Biochemist: The target is a thioredoxin family protein from a Clostridiaceae bacterium: MKKTVKVEVCACTRCSMVGSMEIAQDILLLQSKLDEEGELKYDIELSHISRSDLNKEGYKSPIVFVNDEMFTAADSSTIMDAIVRASKAE

The starting design is a 67-residue minibinder: SYVERVGEEAMRRVRQLEASDKEADDLLVWFMEQVTNAPSKKERKVNLRVAKEFRQAVFEAIVAANN

Folding the sequences together gives this model.
Amino acid sequence: MKKTVKVEVCACTRCSMVGSMEIAQDILLLQSKLDEEGELKYDIELSHISRSDLNKEGYKSPIVFVNDEMFTAADSSTIMDAIVRASKAE
Amino acid sequence: SYVERVGEEAMRRVRQLEASDKEADDLLVWFMEQVTNAPSKKERKVNLRVAKEFRQAVFEAIVAANN
């Protein structure tokens, strides 16, 4: 049985300027590797949102949610670690 | 092709942008969803160059609308 990790990446103009597109690309590459393995690994449900309202409130871009945990000023290393941790949580 | 249809619709929407940050944000969300939810898993990979080119087109449309 495969666990699903939900990831929401902010695609607003500000977040896209500071790395959100690169984060999304790295998540898709990870998903592609997981699809190739196909079994005891987890699945990633990637979607895009706009949280420019949070940017206006002063939260630093890019903004990413992993299973509802908010990450600000996110980078690929941090989000990949969060996805792996979420895949192992109960 | 799927990518060509998405690109054509994307540029049509860019030309209709007003000076609204919300419309630009919504368009980028829509575009990224189309790219990452393409019909096949291999087509779902984000083409970073294309995405950056589209982001630039959106920014230019916003600047033009604010003049």

Where do they meet?

Structural biologist: The binder's second helix lies against the target's Ala11 to Thr13 and the stretch from Leu46 to Ser52, much of it strand. Its third helix faces helical target residues, including Ser16, Met17, Met21, Glu22 and Gln25. All the structures and binding outcomes here are computed, so they are plausible estimates rather than measurements.

Biochemist: Starting in the binder's second helix, how would you rate p.Asp25Glu?

Structural biologist: Harmful, most likely. Asp25 rests against the target's Cys12 and hydrogen-bonds to Ser52 and to Thr13, including its backbone. With glutamate, the binder cannot be placed reliably. The charge is the same, so the extra methylene presumably pushes the carboxylate past its partners.

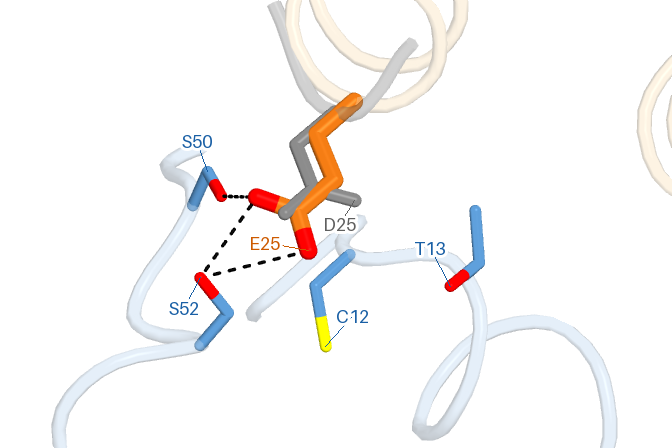
Binder swap p.Asp25Glu beside target Cys12, Thr13, Ser50 and Ser52, with the old side chain gray, the new one orange and target residues blue. Only one of the repeated predictions is pictured each time, with dashes for its possible hydrogen bonds; a bond that most other predictions lack is treated as absent in the text.

Biochemist: Does p.Lys41Arg, in the third helix, sacrifice binding strength?

Structural biologist: No, predicted strength is preserved. Arginine keeps lysine's salt bridge to the target's Asp35, so either positive side chain seems to serve. Elsewhere, binder Phe59 loses touch with target Met17. With no gain, we keep the starting sequence as the working design.

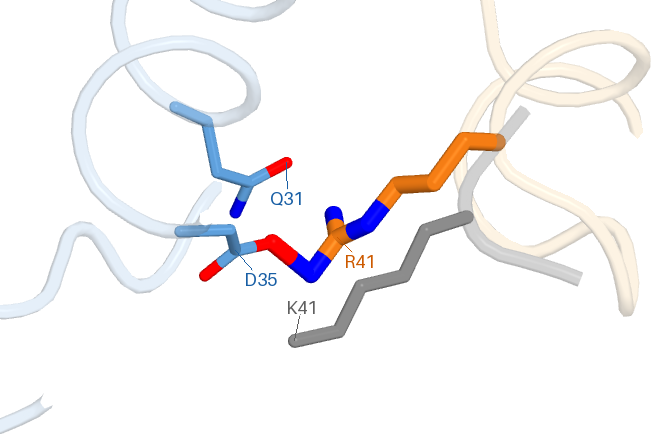
Binder swap p.Lys41Arg near target Gln31 and Asp35.

Biochemist: Is p.Glu33Ser an upgrade?

Structural biologist: No, the prediction is more of a sidegrade. Glu33, in the second helix, lies against the target's Ser47 and His48 and hydrogen-bonds to the His48 backbone. Serine only grazes His48, while binder Asp25 gains a hydrogen bond to target Ser50. Either that compensates, or the glutamate's contacts are worth little.

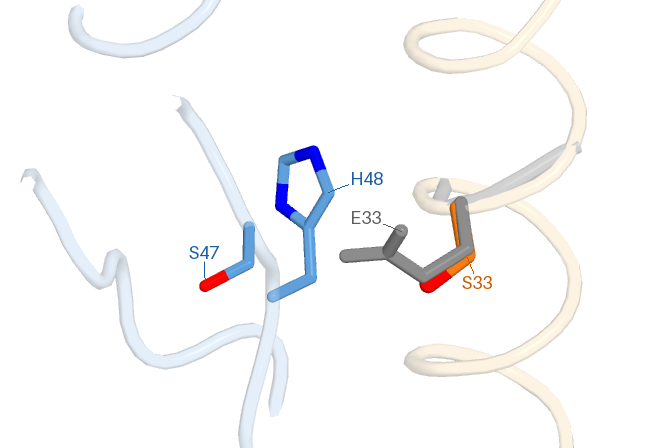
Binder swap p.Glu33Ser near target Ser47 and His48.

Biochemist: Is the p.Asn37Phe variant predicted to be the better binder?

Structural biologist: No, it is predicted to be worse. Asn37, a turn further along, just brushes the target's Leu46. Phenylalanine might seem a natural partner for leucine, but the modelled complex becomes uncertain. Perhaps the ring has no room there.

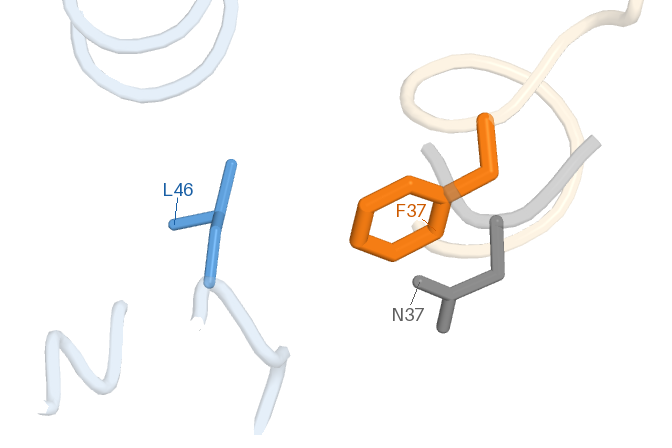
Binder swap p.Asn37Phe near target Leu46.

Biochemist: True or false: p.Phe59Thr strengthens binding.

Structural biologist: False; computed binding is essentially unchanged. In the third helix, Phe59 covers the target's Thr13 and Met17, whereas threonine scarcely reaches Thr13. That suggests the ring's contacts are dispensable.

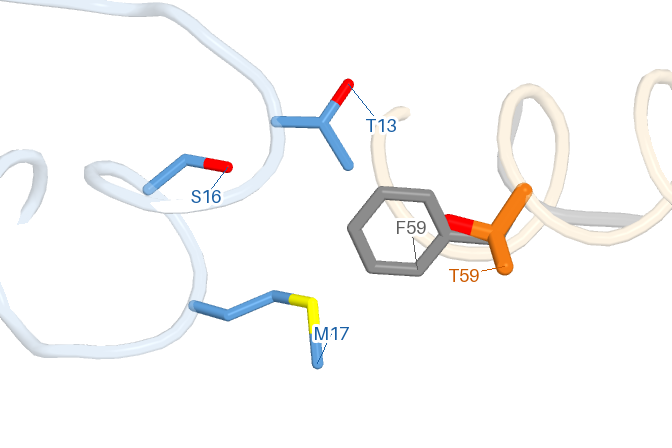
Binder swap p.Phe59Thr near target Thr13, Ser16 and Met17.

Biochemist: What is your rating for p.Glu33Pro?

Structural biologist: Probably harmful. Glutamate's hold on the target's Ser47 and His48 gives way to a complex with no dependable arrangement. Serine gave up most of that hold harmlessly, so the likelier cause is proline itself, which lacks a backbone NH and tends to kink a helix.

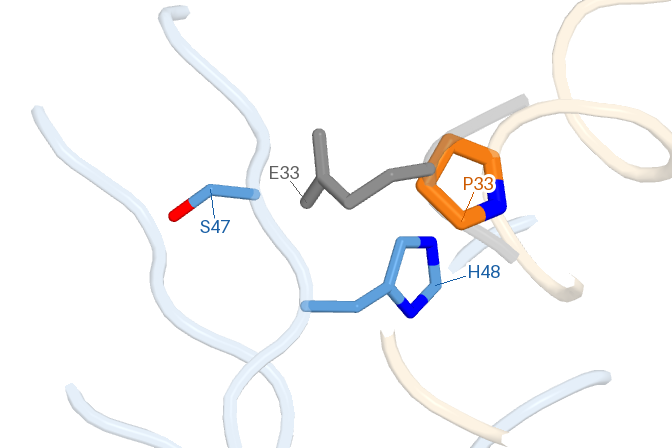
Binder swap p.Glu33Pro near target Ser47 and His48.

Biochemist: Does p.Lys45Arg cost any strength?

Structural biologist: No, strength is expected to hold. Lys45, in the third helix, skims the target's Leu28, and arginine skims both that residue and Leu29. Leucines offer no partner for either charge, which may explain the indifference.

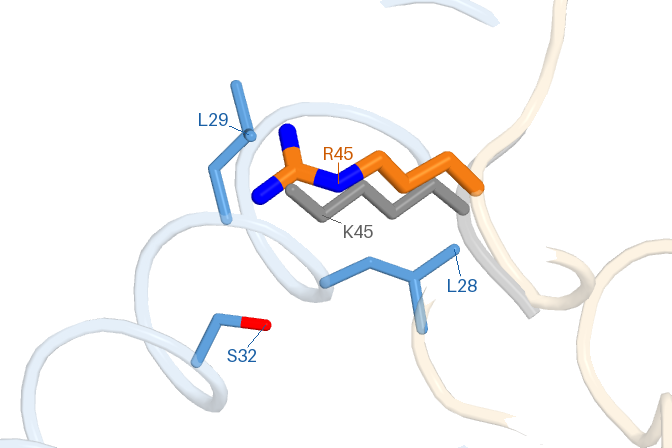
Binder swap p.Lys45Arg near target Leu28, Leu29 and Ser32.

Biochemist: Would p.Leu48Ala count as an upgrade?

Structural biologist: No, a predicted downgrade. The binder's Leu48 nestles against the target's Met21, Glu22 and Gln25, and with alanine no convincing placement emerges. A methyl group probably cannot fill the space between the helices as leucine does.

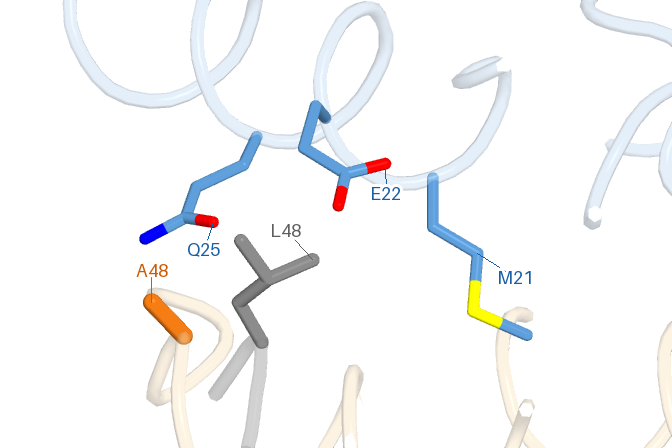
Binder swap p.Leu48Ala near target Met21, Glu22 and Gln25.

Biochemist: Does p.Lys45Met come out as the better binder?

Structural biologist: No, it is predicted to be comparable. Methionine turns lysine's glancing touch into proper hydrophobic contact with the target's Leu28 and Leu29. However, binder Leu48 loses target Met21, so the changes may cancel. The working design is still the starting sequence.

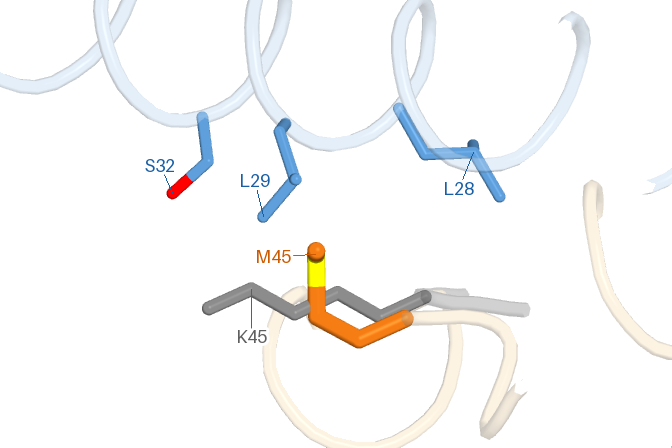
Binder swap p.Lys45Met near target Leu28, Leu29 and Ser32.

Biochemist: True or false: p.Arg55Val tightens binding.

Structural biologist: True, predicted binding improves greatly. Arg55, in the third helix, lies across the target's Ser16, Met17 and Met21 and hydrogen-bonds to the Ser16 backbone. Valine loses that bond but keeps the packing.

The interface also shifts. Binder Met32 gains a backbone hydrogen bond to target His48, and binder Lys52 and Val58 reach target Met21 and Thr13, respectively. Some contacts go, including binder Lys41's salt bridge. The gain may come from this resettling more than from valine itself. This variant becomes the working design.

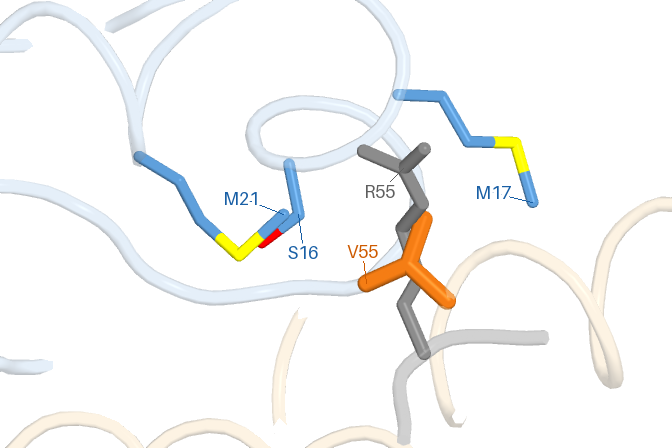
Binder swap p.Arg55Val near target Ser16, Met17 and Met21.

Biochemist: On that background, rate p.Leu28Phe in the binder's second helix.

Structural biologist: Very harmful, most likely. Leucine sits against the target's Thr13, and phenylalanine extends to Ala11 and Ser16 too. Binder Asp25 and Lys41 gain polar contacts, but binder Met32 loses target Ala11 and binder Val58 loses Thr13. The ring may crowd this spot, though the contacts alone don't explain so large a drop.

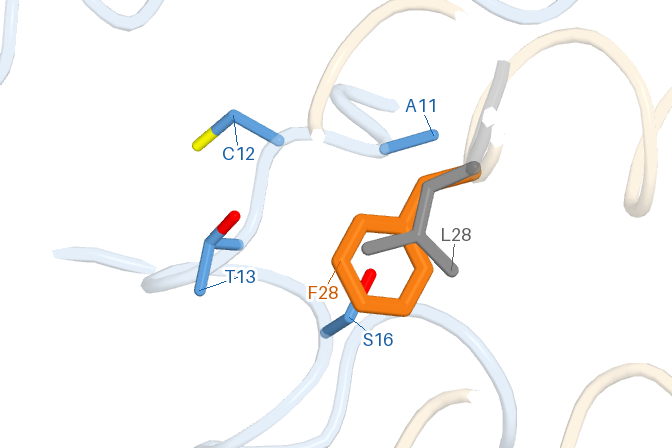
Binder swap p.Leu28Phe near target Ala11, Cys12, Thr13 and Ser16.

Biochemist: Is strength sacrificed with p.Ala24Ile?

Structural biologist: No, modelled strength improves, and this becomes the working design. Both side chains, in the second helix, only graze the target's Thr13. Nearby, binder Asp25 gains a hydrogen bond to target Ser50, and binder Leu28 meets target Cys12. Isoleucine may help indirectly, by adjusting how the helix sits. The binder's Met32 and Val58 lose the same contacts as in the previous variant, so those losses are unlikely to explain that drop.

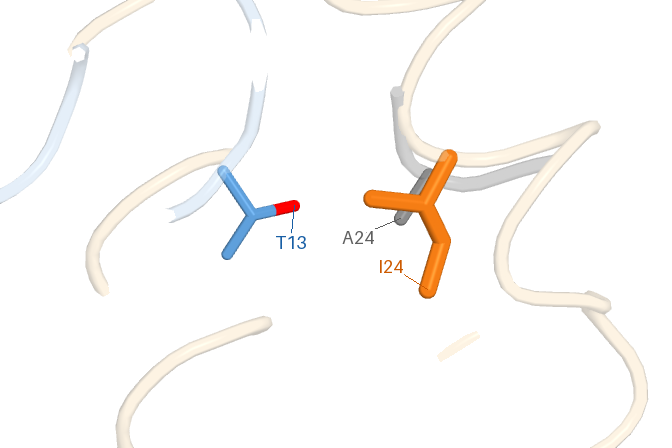
Binder swap p.Ala24Ile near target Thr13.

Biochemist: Is p.Phe59Tyr an upgrade on that?

Structural biologist: No, a sidegrade by prediction. Both rings lean on the target's Met17, and the added hydroxyl finds no partner on the target. As with threonine, the position appears tolerant.

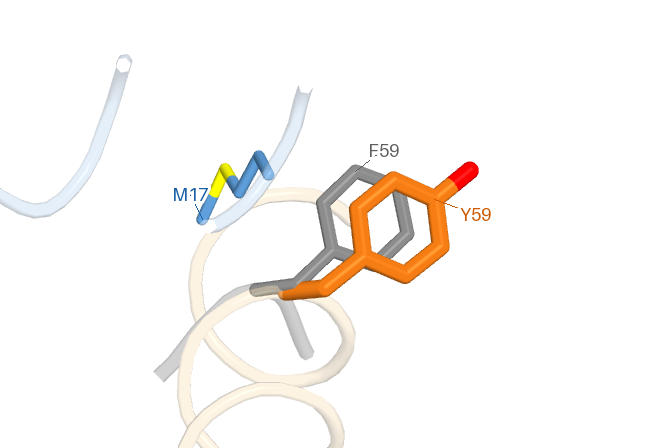
Binder swap p.Phe59Tyr near target Met17.

Biochemist: Should p.Asp25Ser be the better binder?

Structural biologist: No, it is predicted to be worse. Aspartate now touches the target's Cys12 and hydrogen-bonds to Thr13, Ser50 and Ser52. Serine keeps only the bond to Ser50. Taken with the glutamate result, this suggests the site wants a carboxylate at just aspartate's reach.

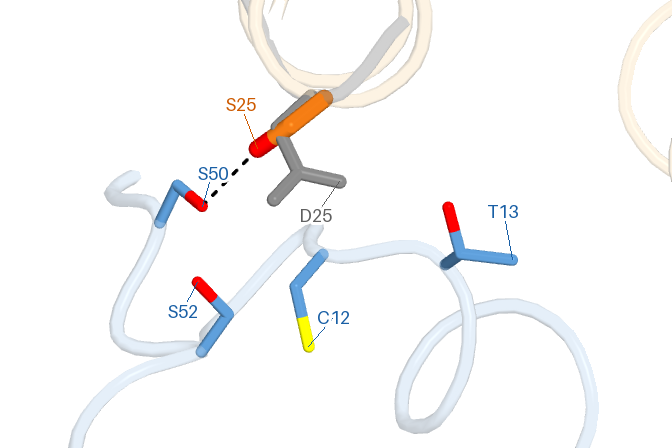
Binder swap p.Asp25Ser near target Cys12, Thr13, Ser50 and Ser52.

Biochemist: True or false: p.Val55Arg strengthens binding.

Structural biologist: True, computed binding improves greatly, making this the working design. Arginine keeps valine's packing with the target's Ser16, Met17 and Met21, restores the bond to the Ser16 backbone, and adds a salt bridge to Glu22 that it lacked originally. Binder Ala51 regains target Met21 and binder Lys52 bonds to target Gln25, while binder Asp25 and Leu28 shed some contacts.

The opposite swap was also a large predicted gain, so neither residue is simply superior. The only sequence difference between the two comparisons is binder Ile24, which may favor an arrangement where arginine reaches Glu22. Variability in the predictions could also contribute.

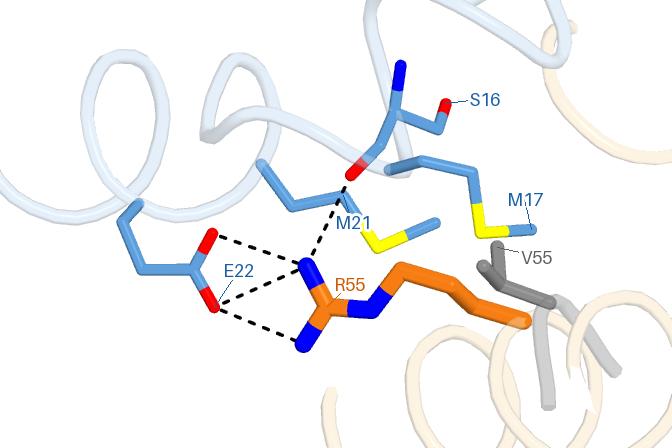
Binder swap p.Val55Arg near target Ser16, Met17, Met21 and Glu22.

Biochemist: How does p.Glu33Asp rate?

Structural biologist: Neutral, most likely, so it is not kept. The shorter aspartate loses the hydrogen bond to the target's His48 backbone and hardly touches that residue, while binder Asp25 regains its bond to target Ser52. As with serine, shortening this side chain seems to cost little.

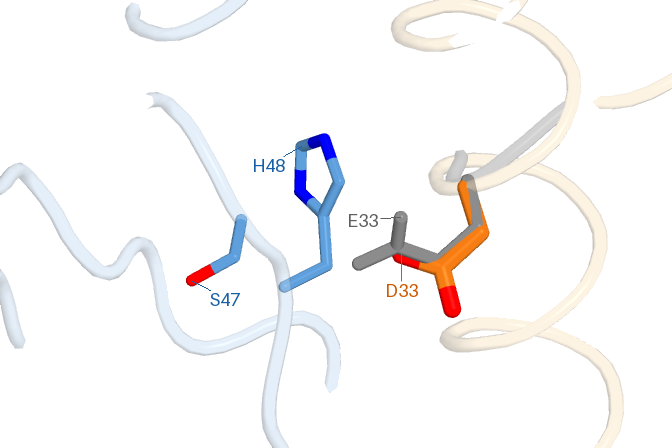
Binder swap p.Glu33Asp near target Ser47 and His48.

Biochemist: Which design is best overall?

Structural biologist: The working design, with Ile24 and the restored Arg55: SYVERVGEEAMRRVRQLEASDKEIDDLLVWFMEQVTNAPSKKERKVNLRVAKEFRQAVFEAIVAANN

It differs from the start only by p.Ala24Ile, yet is predicted to bind far better, with a confidently modelled interface.

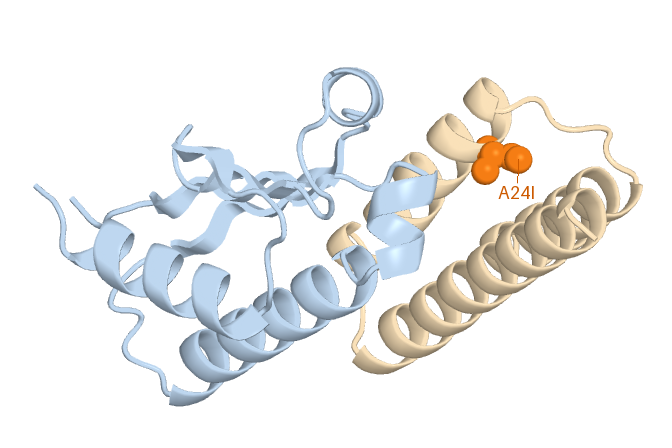
The final complex, with the target pale blue, the binder pale orange and the side chain that differs from the start shown as orange spheres.

Biochemist: So what does this target want from a binder?

Structural biologist: The predictions favor aspartate at binder position 25, hydrogen-bonding around the target's Thr13 and Ser50, flanked by isoleucine at 24 and leucine at 28. They favor leucine at 48 against the target helix bearing Gln25. Position 55 covers the target's Ser16, Met17 and Met21, and with Ile24 present they prefer arginine there, paired with target Glu22. Binder Val29, Met32 and Thr36 line the target's strand, and Lys52 also pairs with Glu22, though none was varied.

Binder positions 41, 45 and 59 tolerate the swaps tried, and 33 accepts shorter polar residues. The predictions argue against glutamate or serine at 25, phenylalanine at 28 or 37, proline at 33 and alanine at 48.